# Mutating a minibinder against a Segatella copri HNH domain protein

The target is an HNH endonuclease domain-containing protein from Segatella copri.

Target sequence: MRHIKLSTKPVELSEEVQEDLTRIFLDDHNKRVWNQPYIKTALLEMTHHKCAYSEVVLGENSSYMEIDHFCPKSLYPDKVVEWGNLVPCCKTCNIKKGNTDPVKISLINPFIRVSSSLFLKTSWKHPC

Starting minibinder: LSWRQEVFAYVLYEMMQMKADDLWDPEPLSDNSLRFLYIKDGRNYELIVIRKGDNKYELMLFEL

The two are predicted to dock like this:
């Protein structure tokens, strides 16, 4: 069972840096503003150097790390360097995901929370 | 991506948005369900995701 520590946002990715990188991307969508060594290192540490989708080890045996945008940057450019939106993955999974919009995910009986044996409706939001 | 991979990505995204502390890989409970464990603010939670159809899921959350 893989354990992910979710508080691994790099200190270099300050709010000011995120705003600057986002503005650069909005001005030129060919700029790979997420392609920063400190972003790559933090993502790899979070997933123990594995693809988040397939668990293939990244950076070994021709498996190279790519950064997928859970909310695709073509549809959600303001999330281009949002930390929780960046996913380390292998090339195969990145291609398979493509620009799929997670808005397609439909929740029946949206998110039920219980205390002990009770079910409660939660405010989990539609993605993106 | 398989439905399990998509659900994992969705759960990971939501855990990051709500600022959870820790997430463990899902345990398959059946061909159509996944069980996640996570911690937020010192409390332990079990999240069960049940597939009801293409891109359709039911969520069940338990505090442990």
């Amino acid at each position: 069972m893989r354990h992910i520590k979710l508080s691994t946002k790099p200190v270099e990715l300050s709010e000011e840096v995120q705003e600057d990188l986002t503005r650069i991307f909005l001005d030129d969508h060919n700029k790979r503003v997420w392609n920063q060594p400190y972003i790559k290192t933090a993502l790899l540490e979070m997933t123990h150097h594995k693809c988040a989708y397939s668990e293939v080890v990244l950076g070994e045996n021709s498996s190279y790390m790519e950064i997928d945008h859970f909310c695709p940057k073509s549809l959600y450019p303001d999330k281009v360097v949002e930390w929780g939106n960046l996913v380390p993955c292998c090339k195969t999974c990145n291609i398979k995901k493509g620009n799929t919009d997670p808005v397609k995910i439909s929740l029946i009986n949206p998110f039920i929370r219980v205390s002990s044996s009770l079910f409660l409706k939660t405010s989990w939001k539609h993605p993106c | 991506l398989s439905w399990r991979q998509e659900v994992f990505a969705y759960v990971l995204y939501e855990m990051m948005q709500m600022k959870a502390d820790d997430l463990w890989d899902p345990e398959p409970l059946s061909d159509n369900s996944l069980r996640f464990l996570y911690i937020k603010d010192g409390r332990n939670y079990e999240l069960i995701v049940i597939r009801k159809g293409d891109n359709k899921y039911e969520l069940m959350l338990f505090e442990l």

Every structure and outcome here is a prediction, and none rests on a binding measurement.

## 1. D25F

Binder D25, in strand 1, touches target M1 and forms a backbone hydrogen bond and a salt bridge with target R2. It also sits near the like charge of target E55.

The predicted effect is neutral, so the starting design remains the baseline. F25 keeps the backbone pairing and lies against target R2, I4, A52 and E55. Extra packing and relief from repulsion may roughly offset the lost salt bridge.

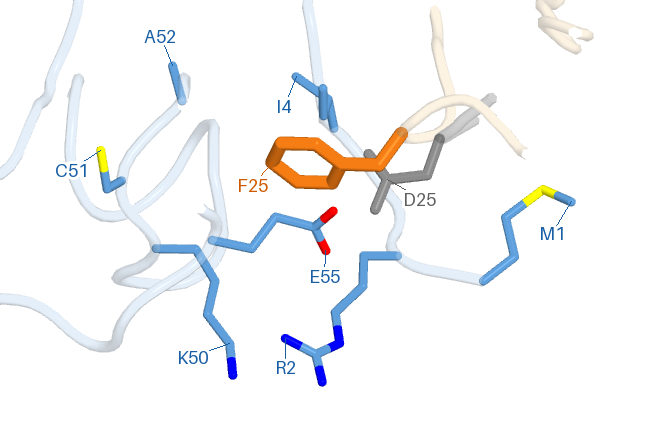
D25F near target M1, R2, I4, A52 and E55, with the old side chain gray, the new one orange and target residues blue. In every panel, a dashed line is a polar contact in that particular model; the discussion ignores those that don't recur across predictions.

## 2. L1F/L23H/E63L

The binder's N-terminal L1 rests against target Y53, C93 and K97. L23, in strand 1, pairs its backbone with target I4 and contacts target L6, while E63 in strand 4 grazes target V114.

The calculation strongly disfavors this candidate, and it is dropped. No reliable binding arrangement emerges. A polar histidine among nonpolar neighbors is a plausible cause, but any of the mutations could contribute.

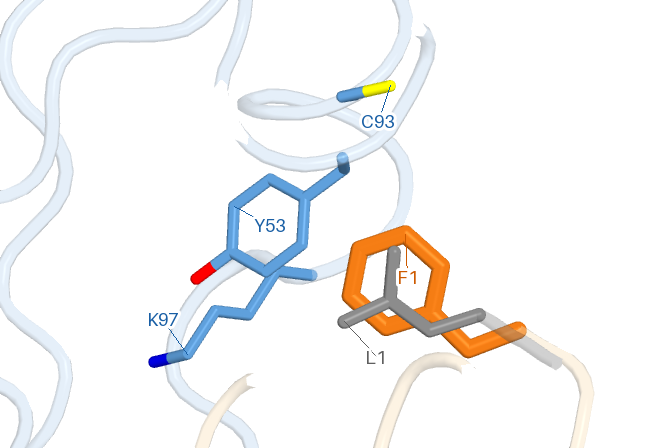
L1F with target Y53, C93 and K97.

## 3. Y13K

Y13 projects from binder helix 1 into a patch formed by target F70, C71, G84 and N85.

The result is a large predicted loss, and tyrosine stays. With lysine here, the binder cannot be placed with confidence. A flexible, charged chain probably cannot replace the broad ring surface that covers this patch.

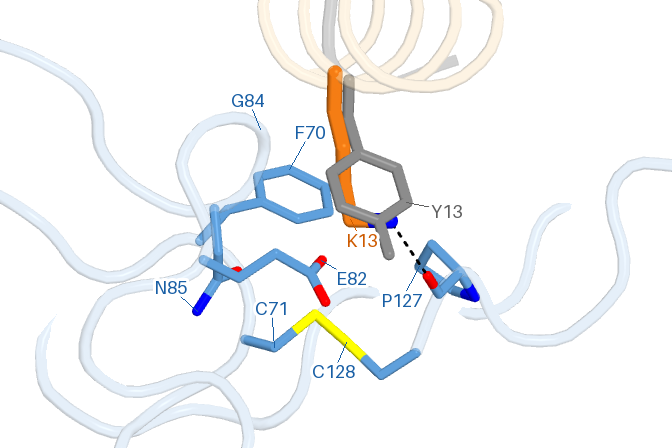
Y13K among target F70, C71, E82, G84 and N85.

## 4. M60E

M60, on binder strand 4, makes only glancing contact with target I112.

The modelled interface improves, and M60E enters the baseline. The glutamate forms a salt bridge with target R113, while elsewhere binder V11 reaches target W124. The likely benefit is that a little-used nonpolar side chain gives way to one that complements a nearby charge.

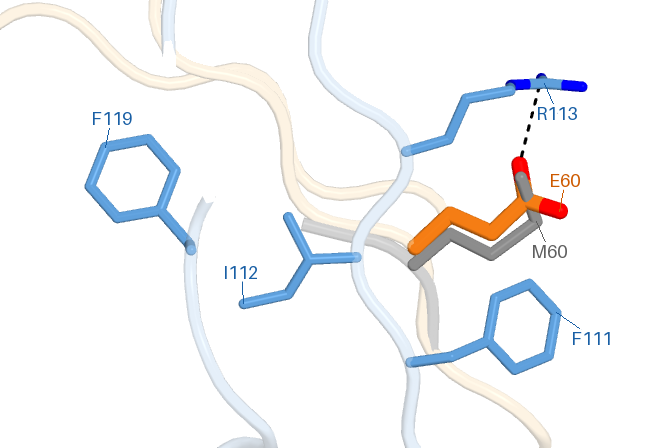
M60E beside target F111, I112, R113 and F119.

## 5. L23Y

Binder L23 sits where strand 1 runs alongside the target's N-terminal strand, sharing a backbone hydrogen bond with target I4 and leaning on target L6.

Tyrosine is computed to be very unfavorable and is not kept. There is no dependable complex to inspect. Together with the histidine in candidate 2, this suggests that a ring bearing polar groups fits poorly where leucine lets the strands meet.

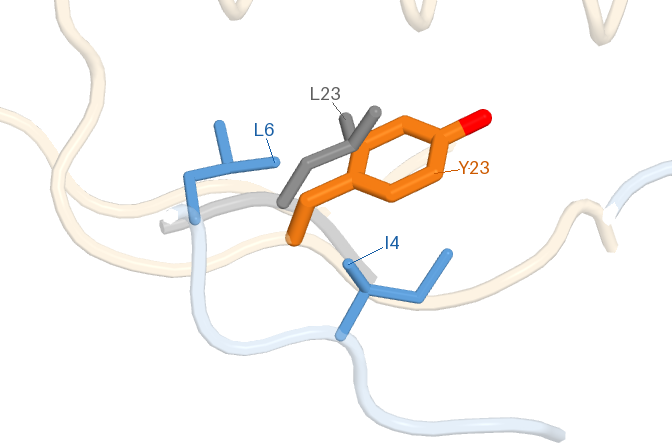
L23Y next to target I4 and L6.

## 6. R35D

R35 lies on binder strand 2 and only brushes target M1.

The predicted effect is negative, so R35 remains. Aspartate has no consistent target contact, and distant interactions disappear, including the salt bridge from binder E6 to target K104. The charge reversal might shift the binder's sheet or its seating, but the local contacts do not explain the result.

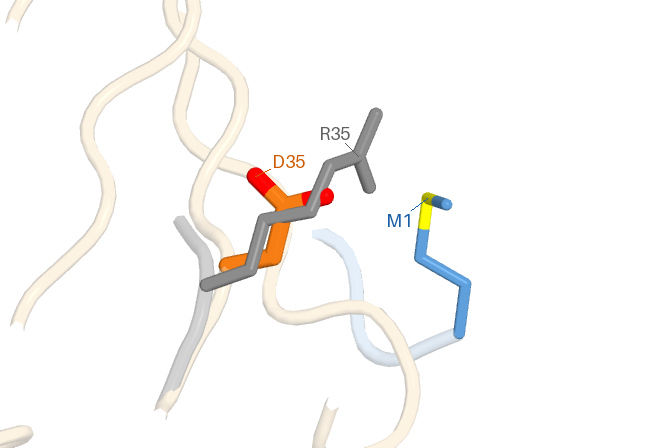
R35D and target M1.

## 7. M16R

M16, on binder helix 1, nestles against target L6, W83 and G84.

This candidate is favored by the calculation and becomes the baseline. R16 contacts target L6, M46 and G84 and hydrogen-bonds to the backbone of target W83 and L86. Arginine probably suits the site because its aliphatic stem packs much as methionine does, while its guanidinium tip donates hydrogen bonds to backbone carbonyls. A positive side chain can find partners without an acidic residue to pair with.

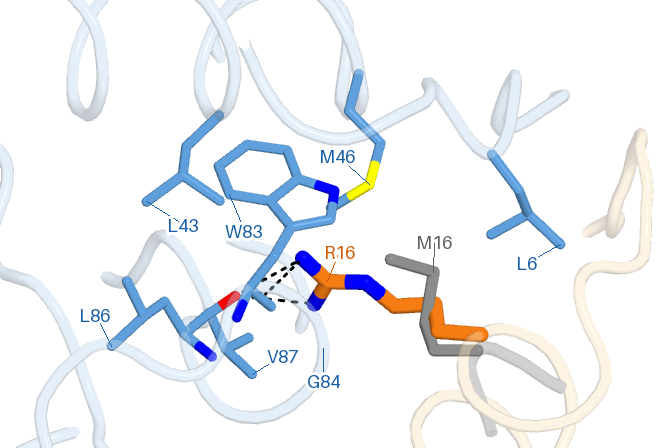
M16R surrounded by target L6, M46, W83, G84 and L86.

## 8. Y57F/L59F/L61Y

These positions share a face of binder strand 4. Y57 contacts target I105 and pairs its backbone with target S106 and I108. L59 touches target L107, I112 and W124, and L61 touches target I112.

Together they give a predicted gain, and all are carried forward. F57 preserves the tyrosine's contacts, F59 rests on target L107, and Y61 stays on target I112. Binder Y10, E14 and M15 lose contact with target W124. The rings may fit this nonpolar stretch better, but the contacts offer no clear explanation, and no single mutation can take the credit.

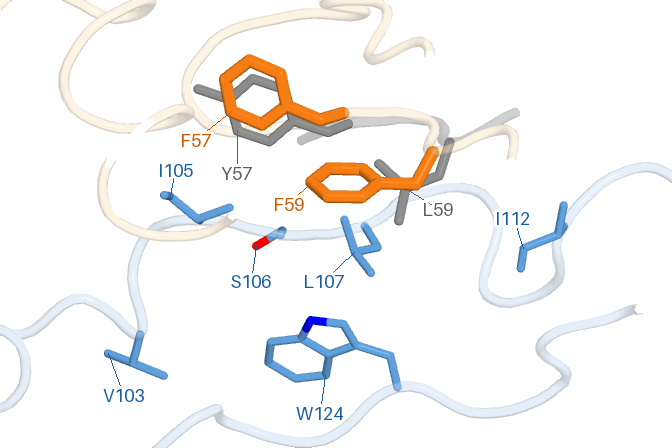
Y57F and L59F with target I105, S106, L107, I112 and W124.

## 9. D21E/K56E/F62Y

Binder D21, in strand 1, pairs its backbone with target L6. On strand 4, K56 lies against target I108 and F62 against target L118.

The modelled interface deteriorates, leaving the baseline as it is. E21 retains the backbone bond, and Y62 adds contacts with target F111 and R113. However, binder E56 and K52 no longer engage target I108, and binder N55 loses its pairing with target S106. The charge reversal at 56 may unsettle this corner, although it is not tested alone.

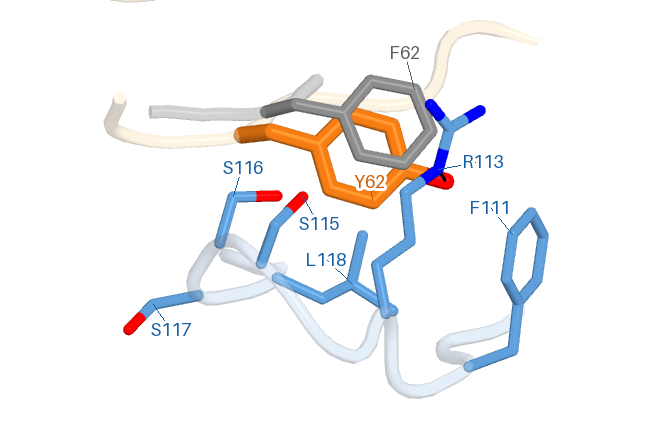
F62Y near target F111, R113 and L118.

## 10. Y13N

In the current baseline, binder Y13 contacts target F70, C71, G84, N85 and P127, with hydrogen bonds to target E82 and the P127 backbone.

The predicted effect is strongly negative, and the mutation is discarded. N13 keeps only the contact with target F70, which binder Y10 now loses. Asparagine seems too short to span the site. Since the longer lysine also fares badly, the ring's shape probably matters as well as its reach.

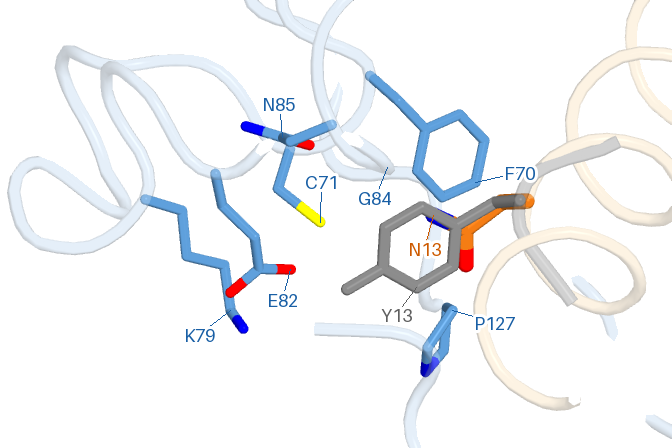
Y13N with target F70, C71, E82, G84, N85 and P127.

## 11. N55Q

N55, in the binder loop before strand 4, touches target K104 and shares a backbone hydrogen bond with target S106.

The calculation shows no clear preference, and the baseline keeps asparagine. Q55 only skims target K104, I105 and S106, while binder E60 picks up target F111. Either the loop contacts contribute little or small adjustments elsewhere make up for them.

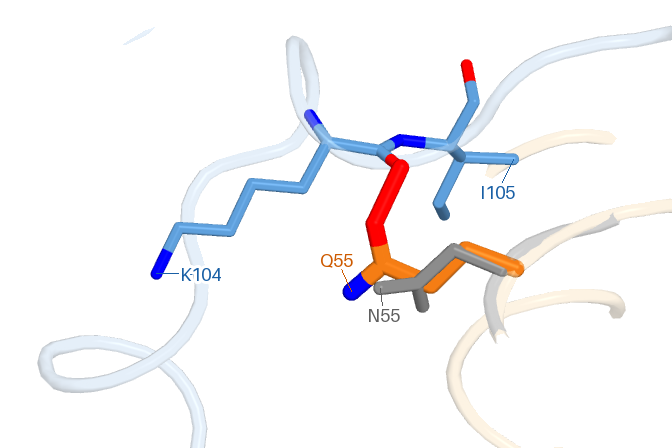
N55Q beside target K104 and I105.

## 12. L12I/N55D/F57Y

Binder L12, in helix 1, lightly contacts target I4, L6, A52 and V87. N55 meets target K104 and S106, and F57 sits on target I105 while pairing with the backbone of target S106 and I108.

This combination is a predicted loss and is set aside. I12 grazes only target A52. Binder D55 and Y57 lack the backbone bonds, though Y57 still touches target I105. Tyrosine supports that pairing in the starting design, so the trouble may come from the other mutations or the altered surroundings. Isoleucine's branched shape, for example, is less suited to a helix than leucine's.

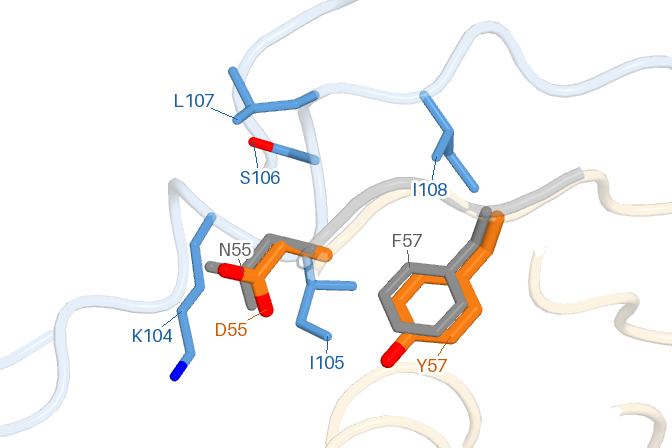
F57Y and N55D along target K104, I105, S106, L107 and I108.

## 13. R16F

Binder R16 lies against target L6, M46 and G84 and hydrogen-bonds to the target backbone at W83, G84 and L86.

Phenylalanine is heavily disfavored by the calculation, so arginine stays. The prediction settles on no trustworthy complex. A phenyl ring cannot donate those hydrogen bonds, and because methionine does allow a defined complex, the ring's rigid bulk is probably an additional problem.

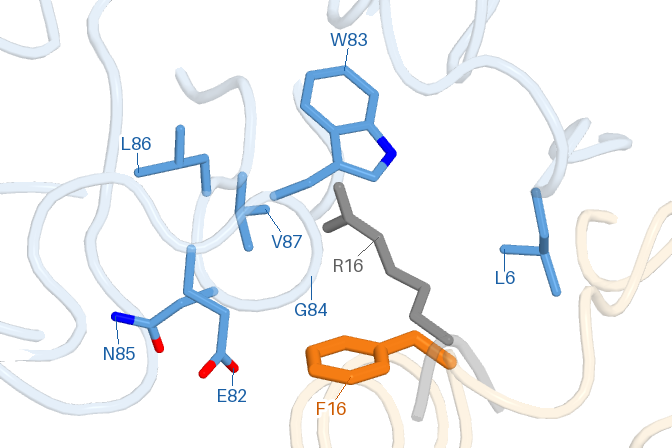
R16F overlaid on the baseline pose, with target L6, W83, G84 and L86.

## 14. F8I/D22E/D25W

F8, on binder helix 1, covers target I4, A52 and Y53. On strand 1, D22 hydrogen-bonds to target H3, and D25 has its backbone bond and salt bridge with target R2.

The modelled interface deteriorates sharply, and none of these is kept. I8 retains only a faint contact with target A52, while E22 still engages target H3. W25 gives up the salt bridge but keeps the backbone bond and lies on target R2, I4 and A52. Since candidate 1 tolerates a ring at 25, losing F8 is the likelier cause, though tryptophan's size could also matter.

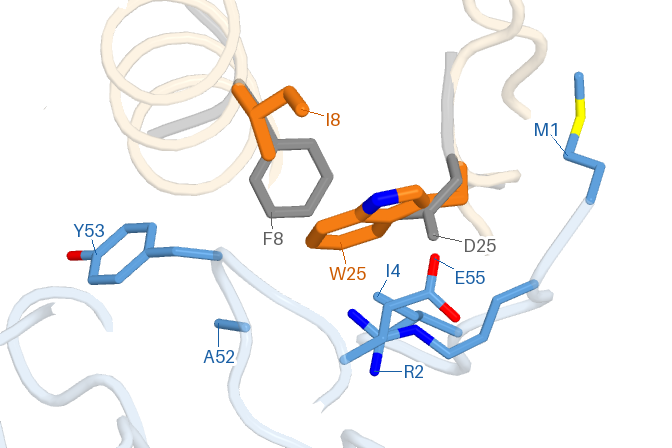
D25W and F8I near target R2, I4, A52, Y53 and E55.

## 15. L1Y/A9E/Y10D

Binder L1 currently touches target K97. In helix 1, A9 tucks against target Y53 and F70, and Y10 meets target F70, I105 and P127.

The candidate is computed to be highly unfavorable and goes no further. Its position on the target is too uncertain to read contacts from. Pressing carboxylates against a largely nonpolar surface would strip them of water with little in return, which makes A9E and Y10D reasonable suspects, although neither is isolated.

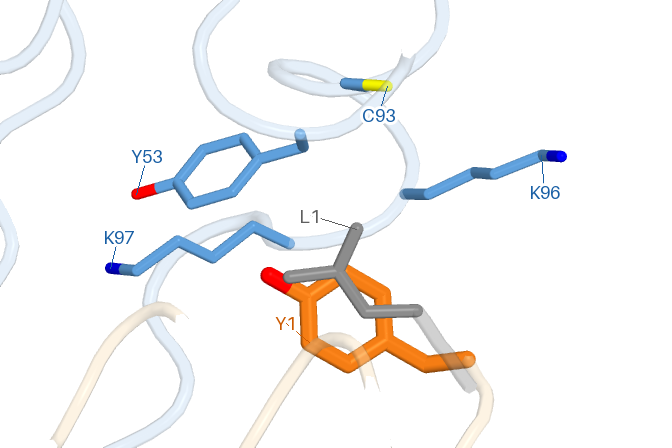
L1Y overlaid on the baseline pose, with target Y53, C93, K96 and K97.

## 16. R16M

This mutation restores the starting residue at binder position 16, where arginine contacts target L6, M46 and G84 and bonds to the backbone of target W83, G84 and L86.

A large predicted loss follows, and R16 is retained. Methionine touches target L6, W83 and G84 but makes none of those hydrogen bonds. Binder L1 and Q5 regain contact with target Y53, apparently without compensating. The reversal supports the inference that arginine's polar tip is what sets it apart.

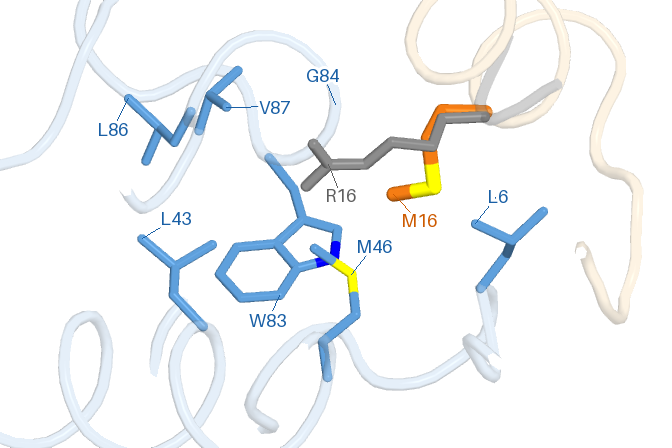
R16M among target L6, M46, W83, G84 and L86.

## 17. E14R/P26K/F62Y

Binder E14, in helix 1, just reaches target P127. P26, in the loop after strand 1, has no persistent target contact, and F62 in strand 4 rests on target L118.

The predicted effect is positive, and this becomes the baseline. K26 contacts target M1, R14 brushes target K125, and Y62 has no stable partner. Binder L1 and Q5 settle against target Y53, with L1 also reaching target C93. The new loop contact or a subtle reseating may help, but those L1 and Q5 contacts also appear in candidate 16, so the cause remains unclear.

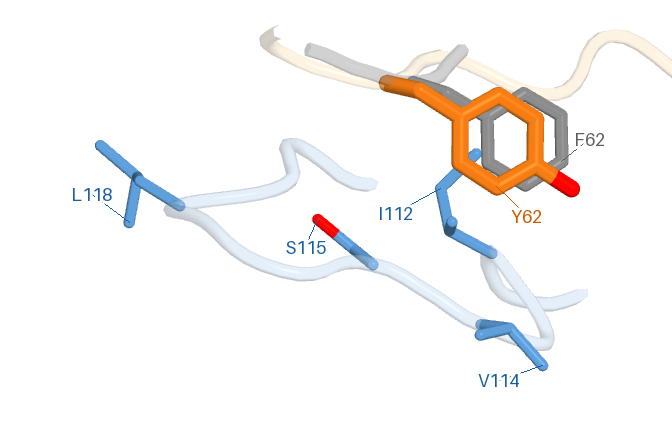
F62Y with target I112, V114, S115 and L118.

## 18. E58D

E58, on binder strand 4, has marginal contact with target I108 and F111.

The prediction is essentially unchanged, and E58 stays. D58 lightly touches target I108 and N109. With the charge preserved and little packing at stake, side-chain length seems to matter little here.

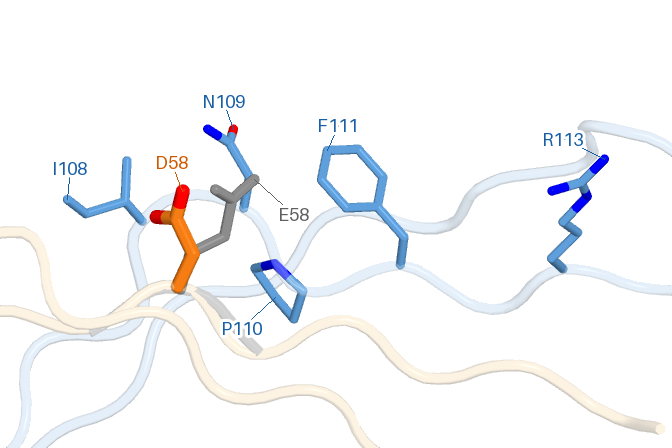
E58D near target I108, N109, F111 and R113.

## The resulting design and what the target favors

The best design is candidate 17, a large predicted gain over the start. It carries E14R/M16R/P26K/Y57F/L59F/M60E/L61Y/F62Y, and its interface is modelled with confidence.

Final sequence: LSWRQEVFAYVLYRMRQMKADDLWDKEPLSDNSLRFLYIKDGRNYELIVIRKGDNKFEFEYYEL

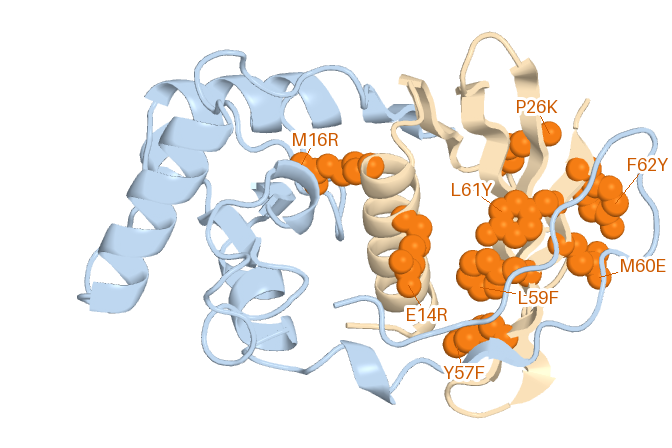
The final complex, with the target pale blue, the binder pale orange and side chains that differ from the start as orange spheres.

The predictions favor a binder that seats its helix on the target surface around Y53, F70 and G84 and pairs its strands with the target's backbone. The clearest preferences are tyrosine at binder position 13, combining ring packing with a hydrogen bond to target E82, and arginine at 16, reaching the backbone of target W83, G84 and L86. Combined mutations also suggest keeping binder positions 8 and 10 aromatic and 9 small and uncharged.

Binder strand 1 pairs with target R2, I4 and L6, with leucine preferred at binder position 23. Strand 4 pairs with target S106 and I108, and aromatic residues at binder 57, 59 and 61 are favored as a group against target I105, L107 and I112. Glutamate is favored over methionine at binder 60, although its salt bridge is not among the final contacts. Binder positions 25, 55 and 58 each tolerate the single mutation tried.

The calculation argues against lysine or asparagine at binder 13, phenylalanine or methionine at 16, tyrosine at 23 and aspartate at 35. Less directly, it also argues against acidic side chains at binder 9, 10 and 56, which face nonpolar parts of the target.